# Fitting a minibinder to an HxlR-type protein

How does a binder grip a surface where prolines and leucines lie beside charged side chains and exposed backbone? It must cover the nonpolar groups without leaving the polar ones deprived of both water and a partner. That was the problem posed to an 82-residue minibinder by its target, an HTH hxlR-type domain-containing protein from Actinomycetota.

Target sequence: MDNDCGRYCPQFHQTVELLGRRWNGVILHALMTHAERFGEIHAAIPGISDRLLTERLRELEREGLLSRICPGTSSAPRYLLTPKGRALGPVIDAISAWAADWNPVAE

Starting binder: SRFSKEELLELLEEVFDEAEAKASSELKRAAAKSMREHLRRVIREMEGSEAEFEYLKMHMNYLKEVYGVDSEALKEFLRLLN

A model of the two together, with the target as the first chain:
């Protein structure tokens, strides 16, 4: 059945839950701005612990939003967005724009 | 089996020109533009590992399935990765 038959859309709900899980949005944002190695991602997100970042990256990979890629035997792994994950780029951009308009940093 | 990054980049542009033309919404068109920029960077930086080839194939298959890309450029791109 087409899920546009009313006000509630399970796919929309699940998407909002995914984006709203603690740290997921800022991790996805960091990946979109080319933070790819574990240390780079960690440095881009103040306050996240190594343990939490490890756990969240595993969860995001399980959700199909990123892939852990080892480019060669001597290269450290990179965490790269899948097509599914990168397709969220415009959504993340819209959240950022809304936040800049309505939730500005006091500097 | 050796690939040419220059040839892959040329084919990438043709594939994404088709994807953007076939995008069914502005949101999908913007996502395709972002994906094109990302894959340019990936191809320029890749070492040629199997994992990297599979990552590129994943994107080509996605463009085929979701954007309906079916050009000879996409087929040739996939051929170069084998």
């Amino acid at each position: 059945m087409d899920n546009d038959c009313g006000r509630y859309c399970p796919q929309f709900h699940q998407t909002v839950e995914l984006l709203g899980r603690r740290w997921n949005g800022v991790i996805l944002h960091a990946l979109m701005t080319h933070a790819e190695r574990f240390g780079e991602i960690h440095a881009a997100i103040p306050g996240i612990s190594d343990r939490l970042l490890t756990e969240r990256l595993r969860e995001l990979e399980r959700e199909g939003l990123l892939s852990r890629i080892c480019p060669g035997t001597s290269s450290a792994p990179r965490y790269l967005l899948t097509p599914k994950g990168r397709a969220l780029g415009p959504v993340i951009d819209a959240i950022s724009a809304w936040a800049a308009d309505w939730n500005p940093v006091a500097e | 089996s050796r690939f040419s990054k220059e040839e892959l980049l040329e084919l990438l542009e043709e594939v994404f020109d088709e994807a953007e033309a076939k995008a069914s919404s502005e949101l999908k068109r913007a996502a395709a533009k972002s994906m094109r920029e990302h894959l340019r960077r990936v191809i320029r930086e890749m070492e040629g590992s199997e994992a990297e080839f599979e990552y590129l194939k994943m994107h080509m298959n996605y463009l085929k399935e979701v954007y309906g890309v079916d050009s000879e450029a996409l087929k040739e791109f996939l051929r170069l990765l084998n």

At the outset, the binder's second helix lay against target Pro83, Arg86 and Pro90 and reached target His34 and Glu36. The following loop met target Pro71 and Ser75, while the third helix covered target Ile69 and the stretch from Leu80 to Pro83.

All structures and outcomes here came from computation, not from experiment. Each design was made from the best binder up to that point, called the template.

## 1. Arg41Asn + Glu47Ser

Compared with the template, the binder carrying Arg41Asn + Glu47Ser showed a loss of predicted affinity. Arg41, in helix 2, had formed a salt bridge with target Glu36 and had packed against and hydrogen-bonded to target His34. Glu47, in the loop, had hydrogen-bonded to target Ser75. Neither shorter replacement kept a steady contact, so either could have been responsible, and both were dropped.

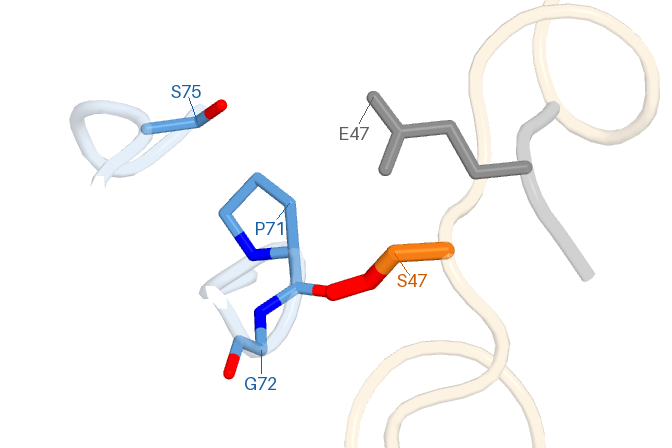
Glu47Ser is shown with the old side chain in gray, the new one in orange, and target Pro71, Gly72 and Ser75 in blue. Each close-up shows one of several predicted models, with close polar atoms joined by dashes; the text goes by what most predictions agree on, which may be fewer bonds.

## 2. Ala51Leu + His59Asp

Ala51Leu + His59Asp pushed predicted binding sharply downward. In helix 3, Ala51 had grazed target Ile69 and Cys70, and His59 had rested on target Pro83. The edited binder could not be placed reliably and was set aside. Crowding by leucine and the cost of burying aspartate's charge were both plausible causes.

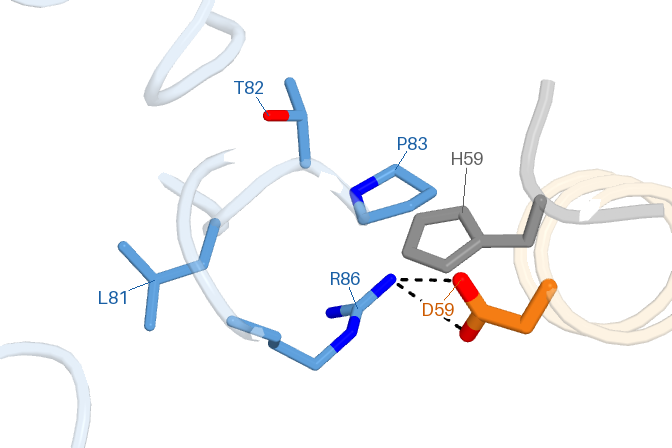
His59Asp is shown beside target Leu81, Thr82, Pro83 and Arg86.

## 3. Arg2Lys

For Arg2Lys, the computed verdict was an equivalent binder. This loop position near the binder's N-terminus made no lasting target contact with either side chain, and the exchange preserved its positive charge. The template kept Arg2.

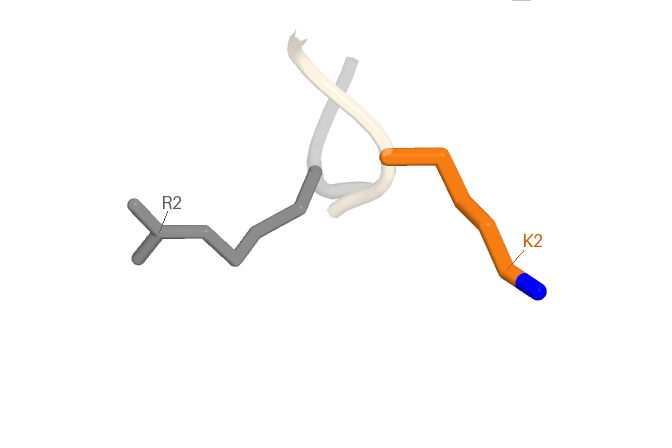
Arg2Lys is shown, with no target residue near enough to draw.

## 4. Tyr55Val

With Tyr55Val, the binder was expected to bind far worse. From helix 3, Tyr55 had packed against target Ile69, Leu80 and Leu81 and hydrogen-bonded to the Leu81 backbone. With valine, no dependable arrangement of the complex emerged. Valine is nonpolar too, but it probably lacked the reach to cover this patch, and its side chain cannot hydrogen-bond. Tyr55 stayed.

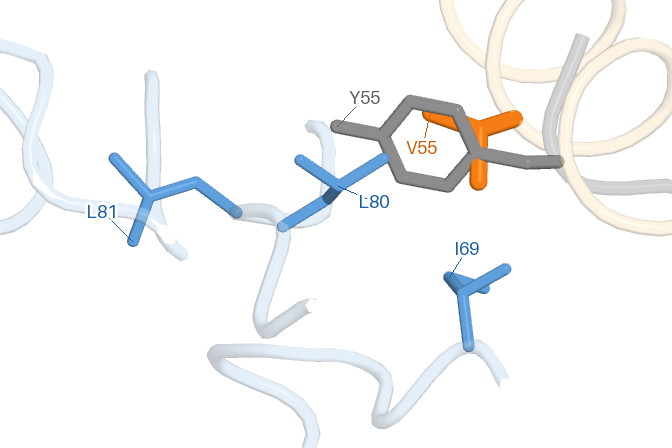
Tyr55Val appears with target Ile69, Leu80 and Leu81.

## 5. Glu47Lys

Relative to the template, the binder carrying Glu47Lys lost predicted affinity. The loop's hydrogen bond to target Ser75 disappeared, and lysine found no steady partner. Glutamate accepts hydrogen bonds whereas lysine donates them, which suggested that a long polar side chain was not enough here. The edit was discarded.

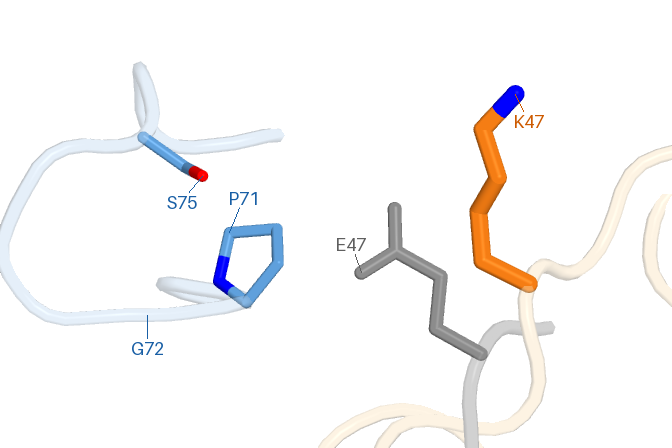
Glu47Lys appears near target Pro71, Gly72 and Ser75.

## 6. Tyr62Met

Tyr62Met left predicted binding basically where it was. Methionine at this helix 3 position lay on target Pro83 as tyrosine had, so the aromatic ring seemed dispensable for that contact. Binder Ser34 and Met35 picked up packing against target Arg86 and Ala87, respectively, without a net benefit. The template retained Tyr62.

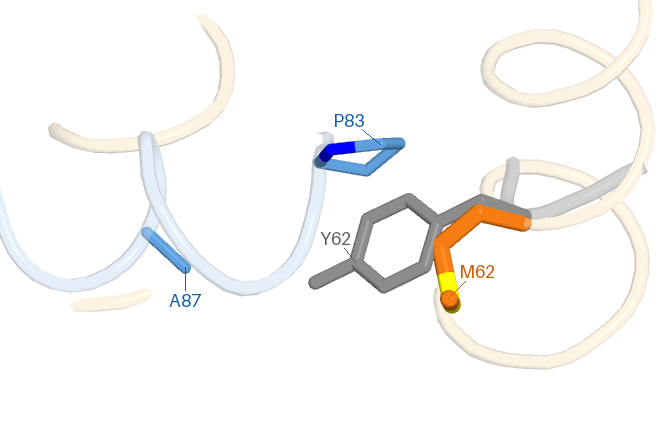
Tyr62Met is drawn with target Pro83 and Ala87.

## 7. Glu47Asn

The modelled verdict on Glu47Asn was an impaired binder. The hydrogen bond to target Ser75 was lost, as was the packing of binder Ser49 against target Pro71. Serine, lysine and asparagine had now all failed to hold a contact, suggesting that the loop benefited from glutamate's combination of length and negative charge. Glu47 remained.

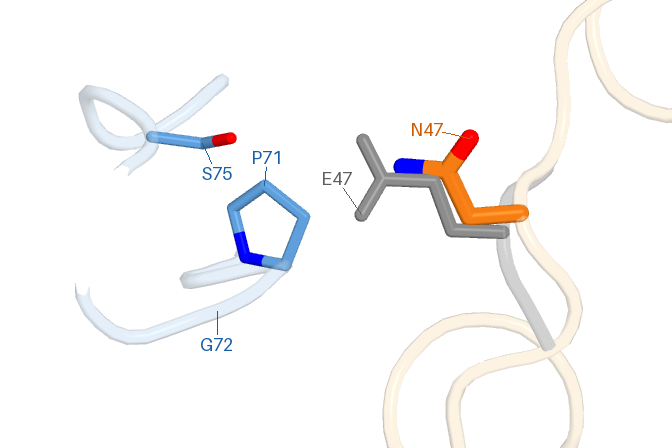
Glu47Asn is drawn with target Pro71, Gly72 and Ser75.

## 8. His59Phe

When His59Phe was made, the binder was predicted to bind better. Histidine had packed only on target Pro83, whereas phenylalanine covered Thr82 as well, and binder Met35 gained contact with target Ala87. A larger, less polar ring probably suited the carbon surfaces of proline and threonine, and it is easier to remove from water. This design became the template.

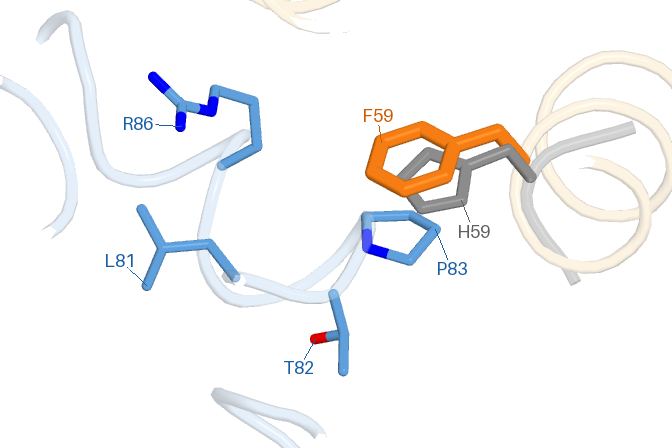
His59Phe is shown alongside target Leu81, Thr82, Pro83 and Arg86.

## 9. Met58Glu

Against the new template, the binder carrying Met58Glu showed essentially no change in predicted affinity. Met58, in helix 3, had touched target Thr82 and Pro83, and glutamate kept only Pro83. Its methylene groups may have supplied enough packing while its charged tip stayed in water. The edit was not carried forward.

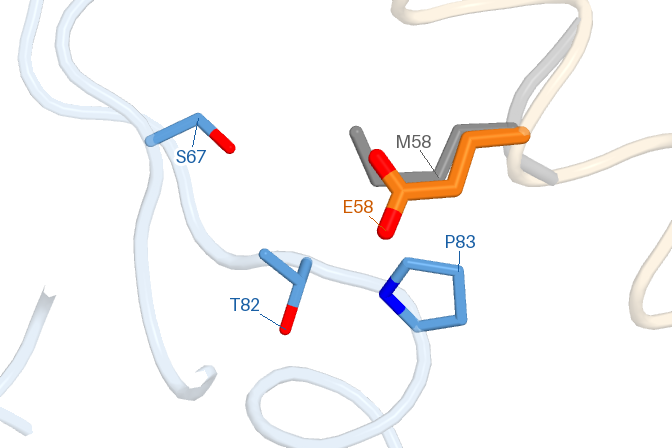
Met58Glu appears with target Ser67, Thr82 and Pro83.

## 10. Asn82Gln

Asn82Gln moved computed binding in neither direction. The binder's C-terminal residue had no stable contact with the target before or after, so lengthening its amide side chain had little to act on. The template was unchanged.

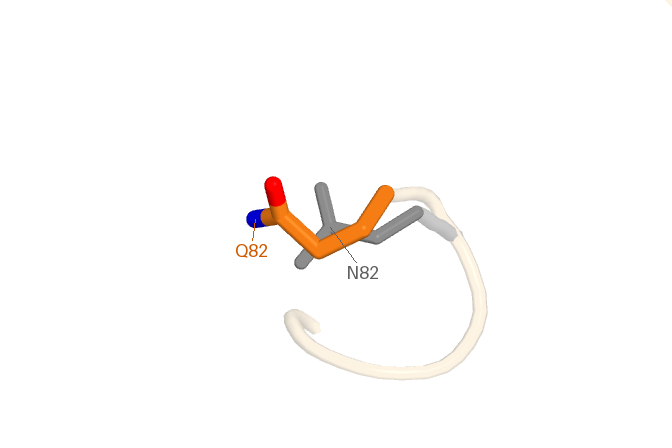
Asn82Gln is drawn without target residues, as none lies close enough.

## 11. His38Tyr + Arg44Lys

For His38Tyr + Arg44Lys, the prediction was a weaker binder. In helix 2, His38 had packed on target Arg86 and hydrogen-bonded to it. Tyrosine kept that packing but bonded instead to the backbone of target Leu81, against which it also lay. Binder position 44 had no steady contact with either side chain. The exchange of hydrogen bonds may have been unfavorable, but the contacts did not settle which edit was costly. Neither was kept.

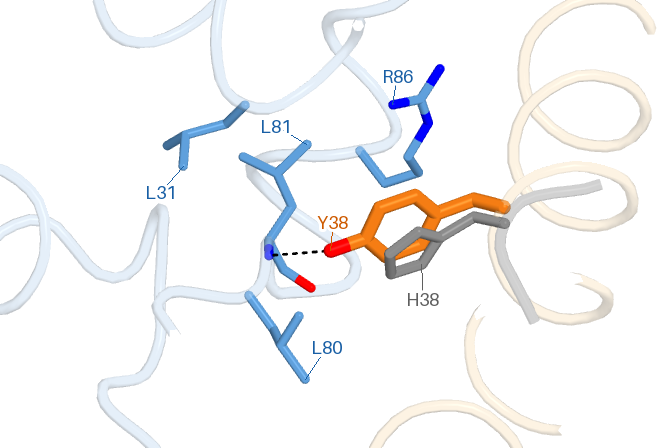
His38Tyr is shown with target Leu31, Leu80, Leu81 and Arg86.

## 12. Met35Ile

With Met35Ile in place, the binder was expected to bind worse. From helix 2, the template's methionine had spread across target Pro83, Arg86 and Ala87, but isoleucine reached only Arg86. The two are similar in size and both nonpolar, so shape was the likely difference: isoleucine branches near the backbone and extends less far. Met35 was retained.

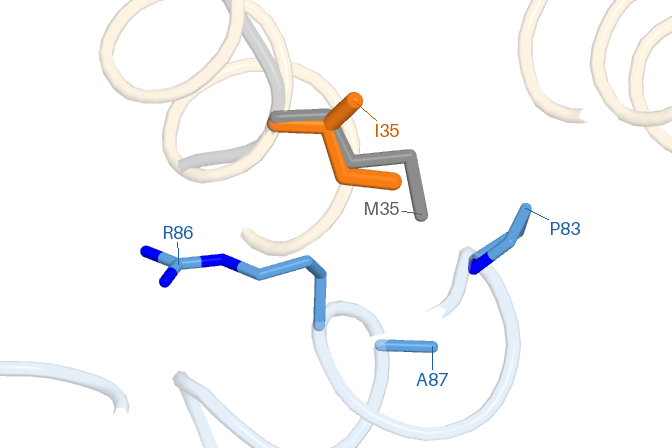
Met35Ile appears beside target Pro83, Arg86 and Ala87.

## 13. Ser34Gln

In comparison to the template, the binder carrying Ser34Gln gained predicted affinity. Serine, in helix 2, had only brushed target Arg86. Glutamine lay along target Gly89 and Pro90 and hydrogen-bonded to Asp93. Glycine leaves room on a helix surface, and the longer side chain apparently used it to reach a polar partner. Although binder His38 lost its hydrogen bond to target Arg86, this design became the template.

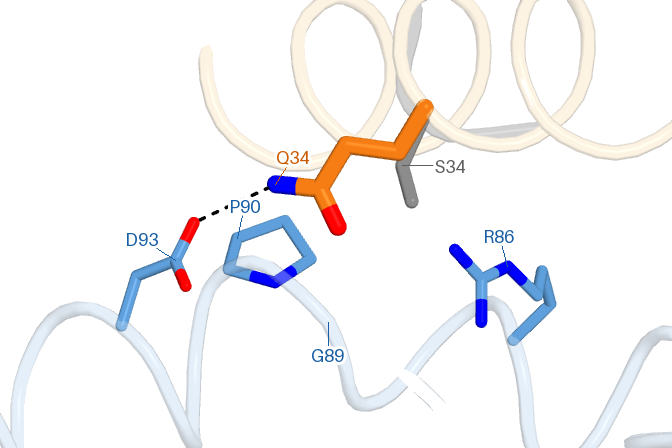
Ser34Gln is drawn with target Arg86, Gly89, Pro90 and Asp93.

## 14. His38Tyr + Val42Phe

His38Tyr + Val42Phe pushed predicted binding upward. Tyr38 packed on target Arg86 as histidine had. One turn along helix 2, Phe42 made glancing contact with target Arg78 and Leu80, where valine had made no steady contact. Target Glu36 lost its salt bridge with binder Arg41, but was also relieved of the nearby like charge of binder Glu45.

Unlike in design 11, His38 had no hydrogen bond left to surrender, which may have made tyrosine easier to accept. The accompanying edit differed too, however, so neither ring could be credited alone. Both entered the template.

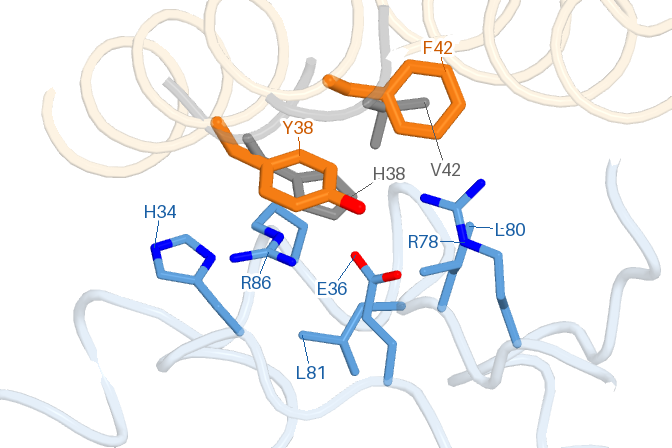
His38Tyr + Val42Phe is shown with target His34, Glu36, Arg78, Leu80, Leu81 and Arg86.

## 15. Phe42Met + Tyr62Leu

The computed verdict on Phe42Met + Tyr62Leu was a greatly impaired binder. Met42 gave up the light contacts with target Arg78 and Leu80, while Leu62 still rested on target Pro83. Elsewhere, binder Tyr55 stopped packing on target Leu81, and binder Phe59 on target Thr82. Removing both rings may have shifted the seating of helix 3, though their separate effects were unknown. The pair was rejected.

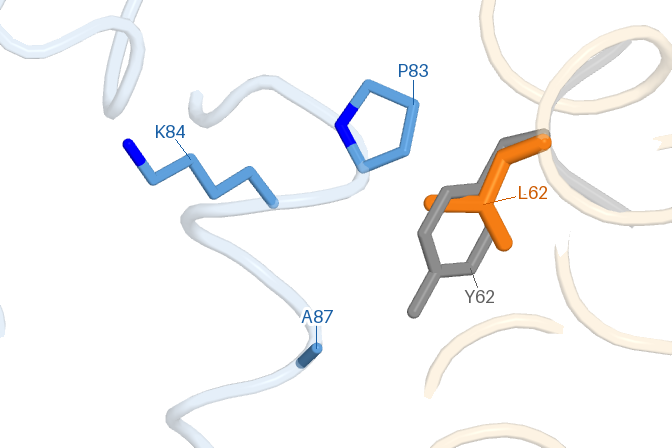
Tyr62Leu appears with target Pro83, Lys84 and Ala87.

## 16. Gln34Asn + Phe59Leu

When Gln34Asn + Phe59Leu was made, the binder was predicted to bind much worse. Asparagine, one methylene shorter, lost the hydrogen bond to target Asp93 and the close packing on Gly89 and Pro90. The template's Phe59 had by now spanned target Thr82, Pro83 and Arg86, but leucine held only Pro83.

Binder Met35 and Met58 also let go of target Ala87 and Thr82, respectively. A new hydrogen bond from binder Tyr38 to target Glu36 evidently did not compensate, and the template stood.

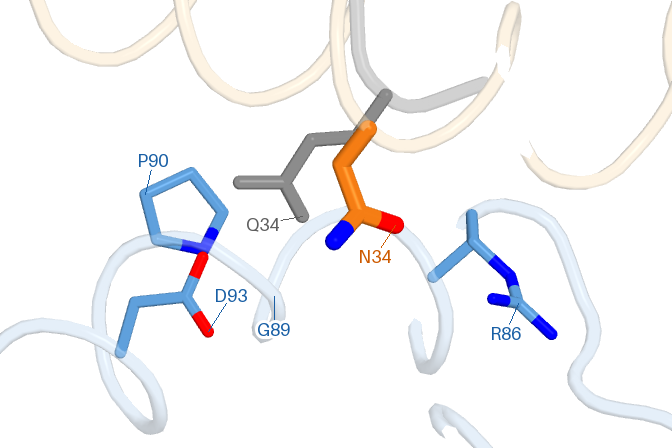
Gln34Asn is shown near target Arg86, Gly89, Pro90 and Asp93.

## 17. Gln34Asn + Phe59Ala

Compared with the template, the binder carrying Gln34Asn + Phe59Ala showed a large loss of predicted affinity. Asn34 again only skimmed the target helix, without bonding to Asp93, and Ala59 scarcely reached target Pro83. Binder Met35 traded target Ala87 for Pro83, while binder Tyr55 lost its packing on target Leu81. Both replacements were probably too short, but their shares of the loss could not be separated. Neither was adopted.

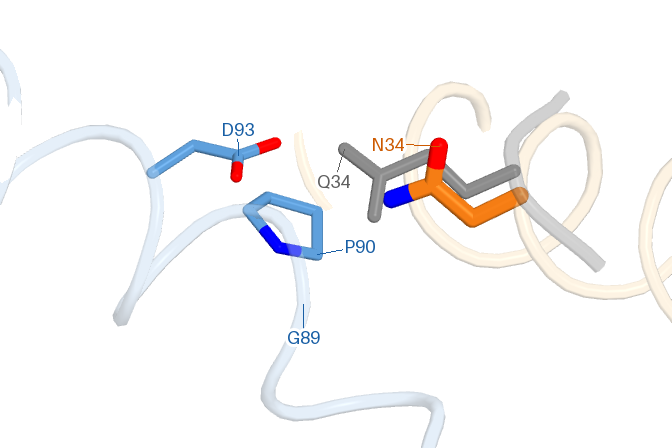
Gln34Asn is drawn with target Gly89, Pro90 and Asp93.

## The resulting binder and what the target wants

The best binder was design 14, which carried Ser34Gln + His38Tyr + Val42Phe + His59Phe. It was predicted to bind far better than the starting binder, and its interface was modelled with confidence.

Final binder: SRFSKEELLELLEEVFDEAEAKASSELKRAAAKQMREYLRRFIREMEGSEAEFEYLKMFMNYLKEVYGVDSEALKEFLRLLN

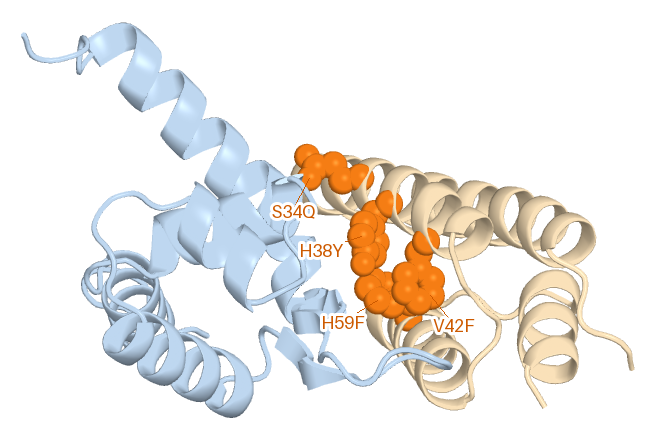
The whole final complex is shown with the target in pale blue, the binder in pale orange, and side chains that differ from the start as orange spheres.

The predictions favored broad nonpolar cover from target Leu80 to Pro90. On the binder's helix 3, this meant tyrosine at 55, packing on target Leu80 and Leu81 with a backbone hydrogen bond, and phenylalanine at 59, over target Thr82, Pro83 and Arg86. Binder positions 58 and 62 were more permissive, tolerating glutamate and methionine, respectively. On helix 2, flexible methionine was preferred at 35, and aromatic rings at 38 and 42 were favored as a pair. Binder Leu27, Ala30 and Ala31 covered target Pro90 but were never varied.

Among polar side chains, the predictions favored reach and a suitable partner: glutamine at binder position 34 for target Asp93, and glutamate at 47 for a hydroxyl-bearing residue in the target's loop, initially Ser75 and finally Thr73. Binder Glu52, also untested, ended in a salt bridge with target Arg78.

The models argued against valine at binder position 55, isoleucine at 35, and lysine or asparagine at 47. They also disfavored paired edits that shortened Gln34, removed the ring at 59, or took the rings from 42 and 62 together. Overall, they favored side chains long or broad enough to lie across the target's surface, with polar tips placed where a partner was within reach.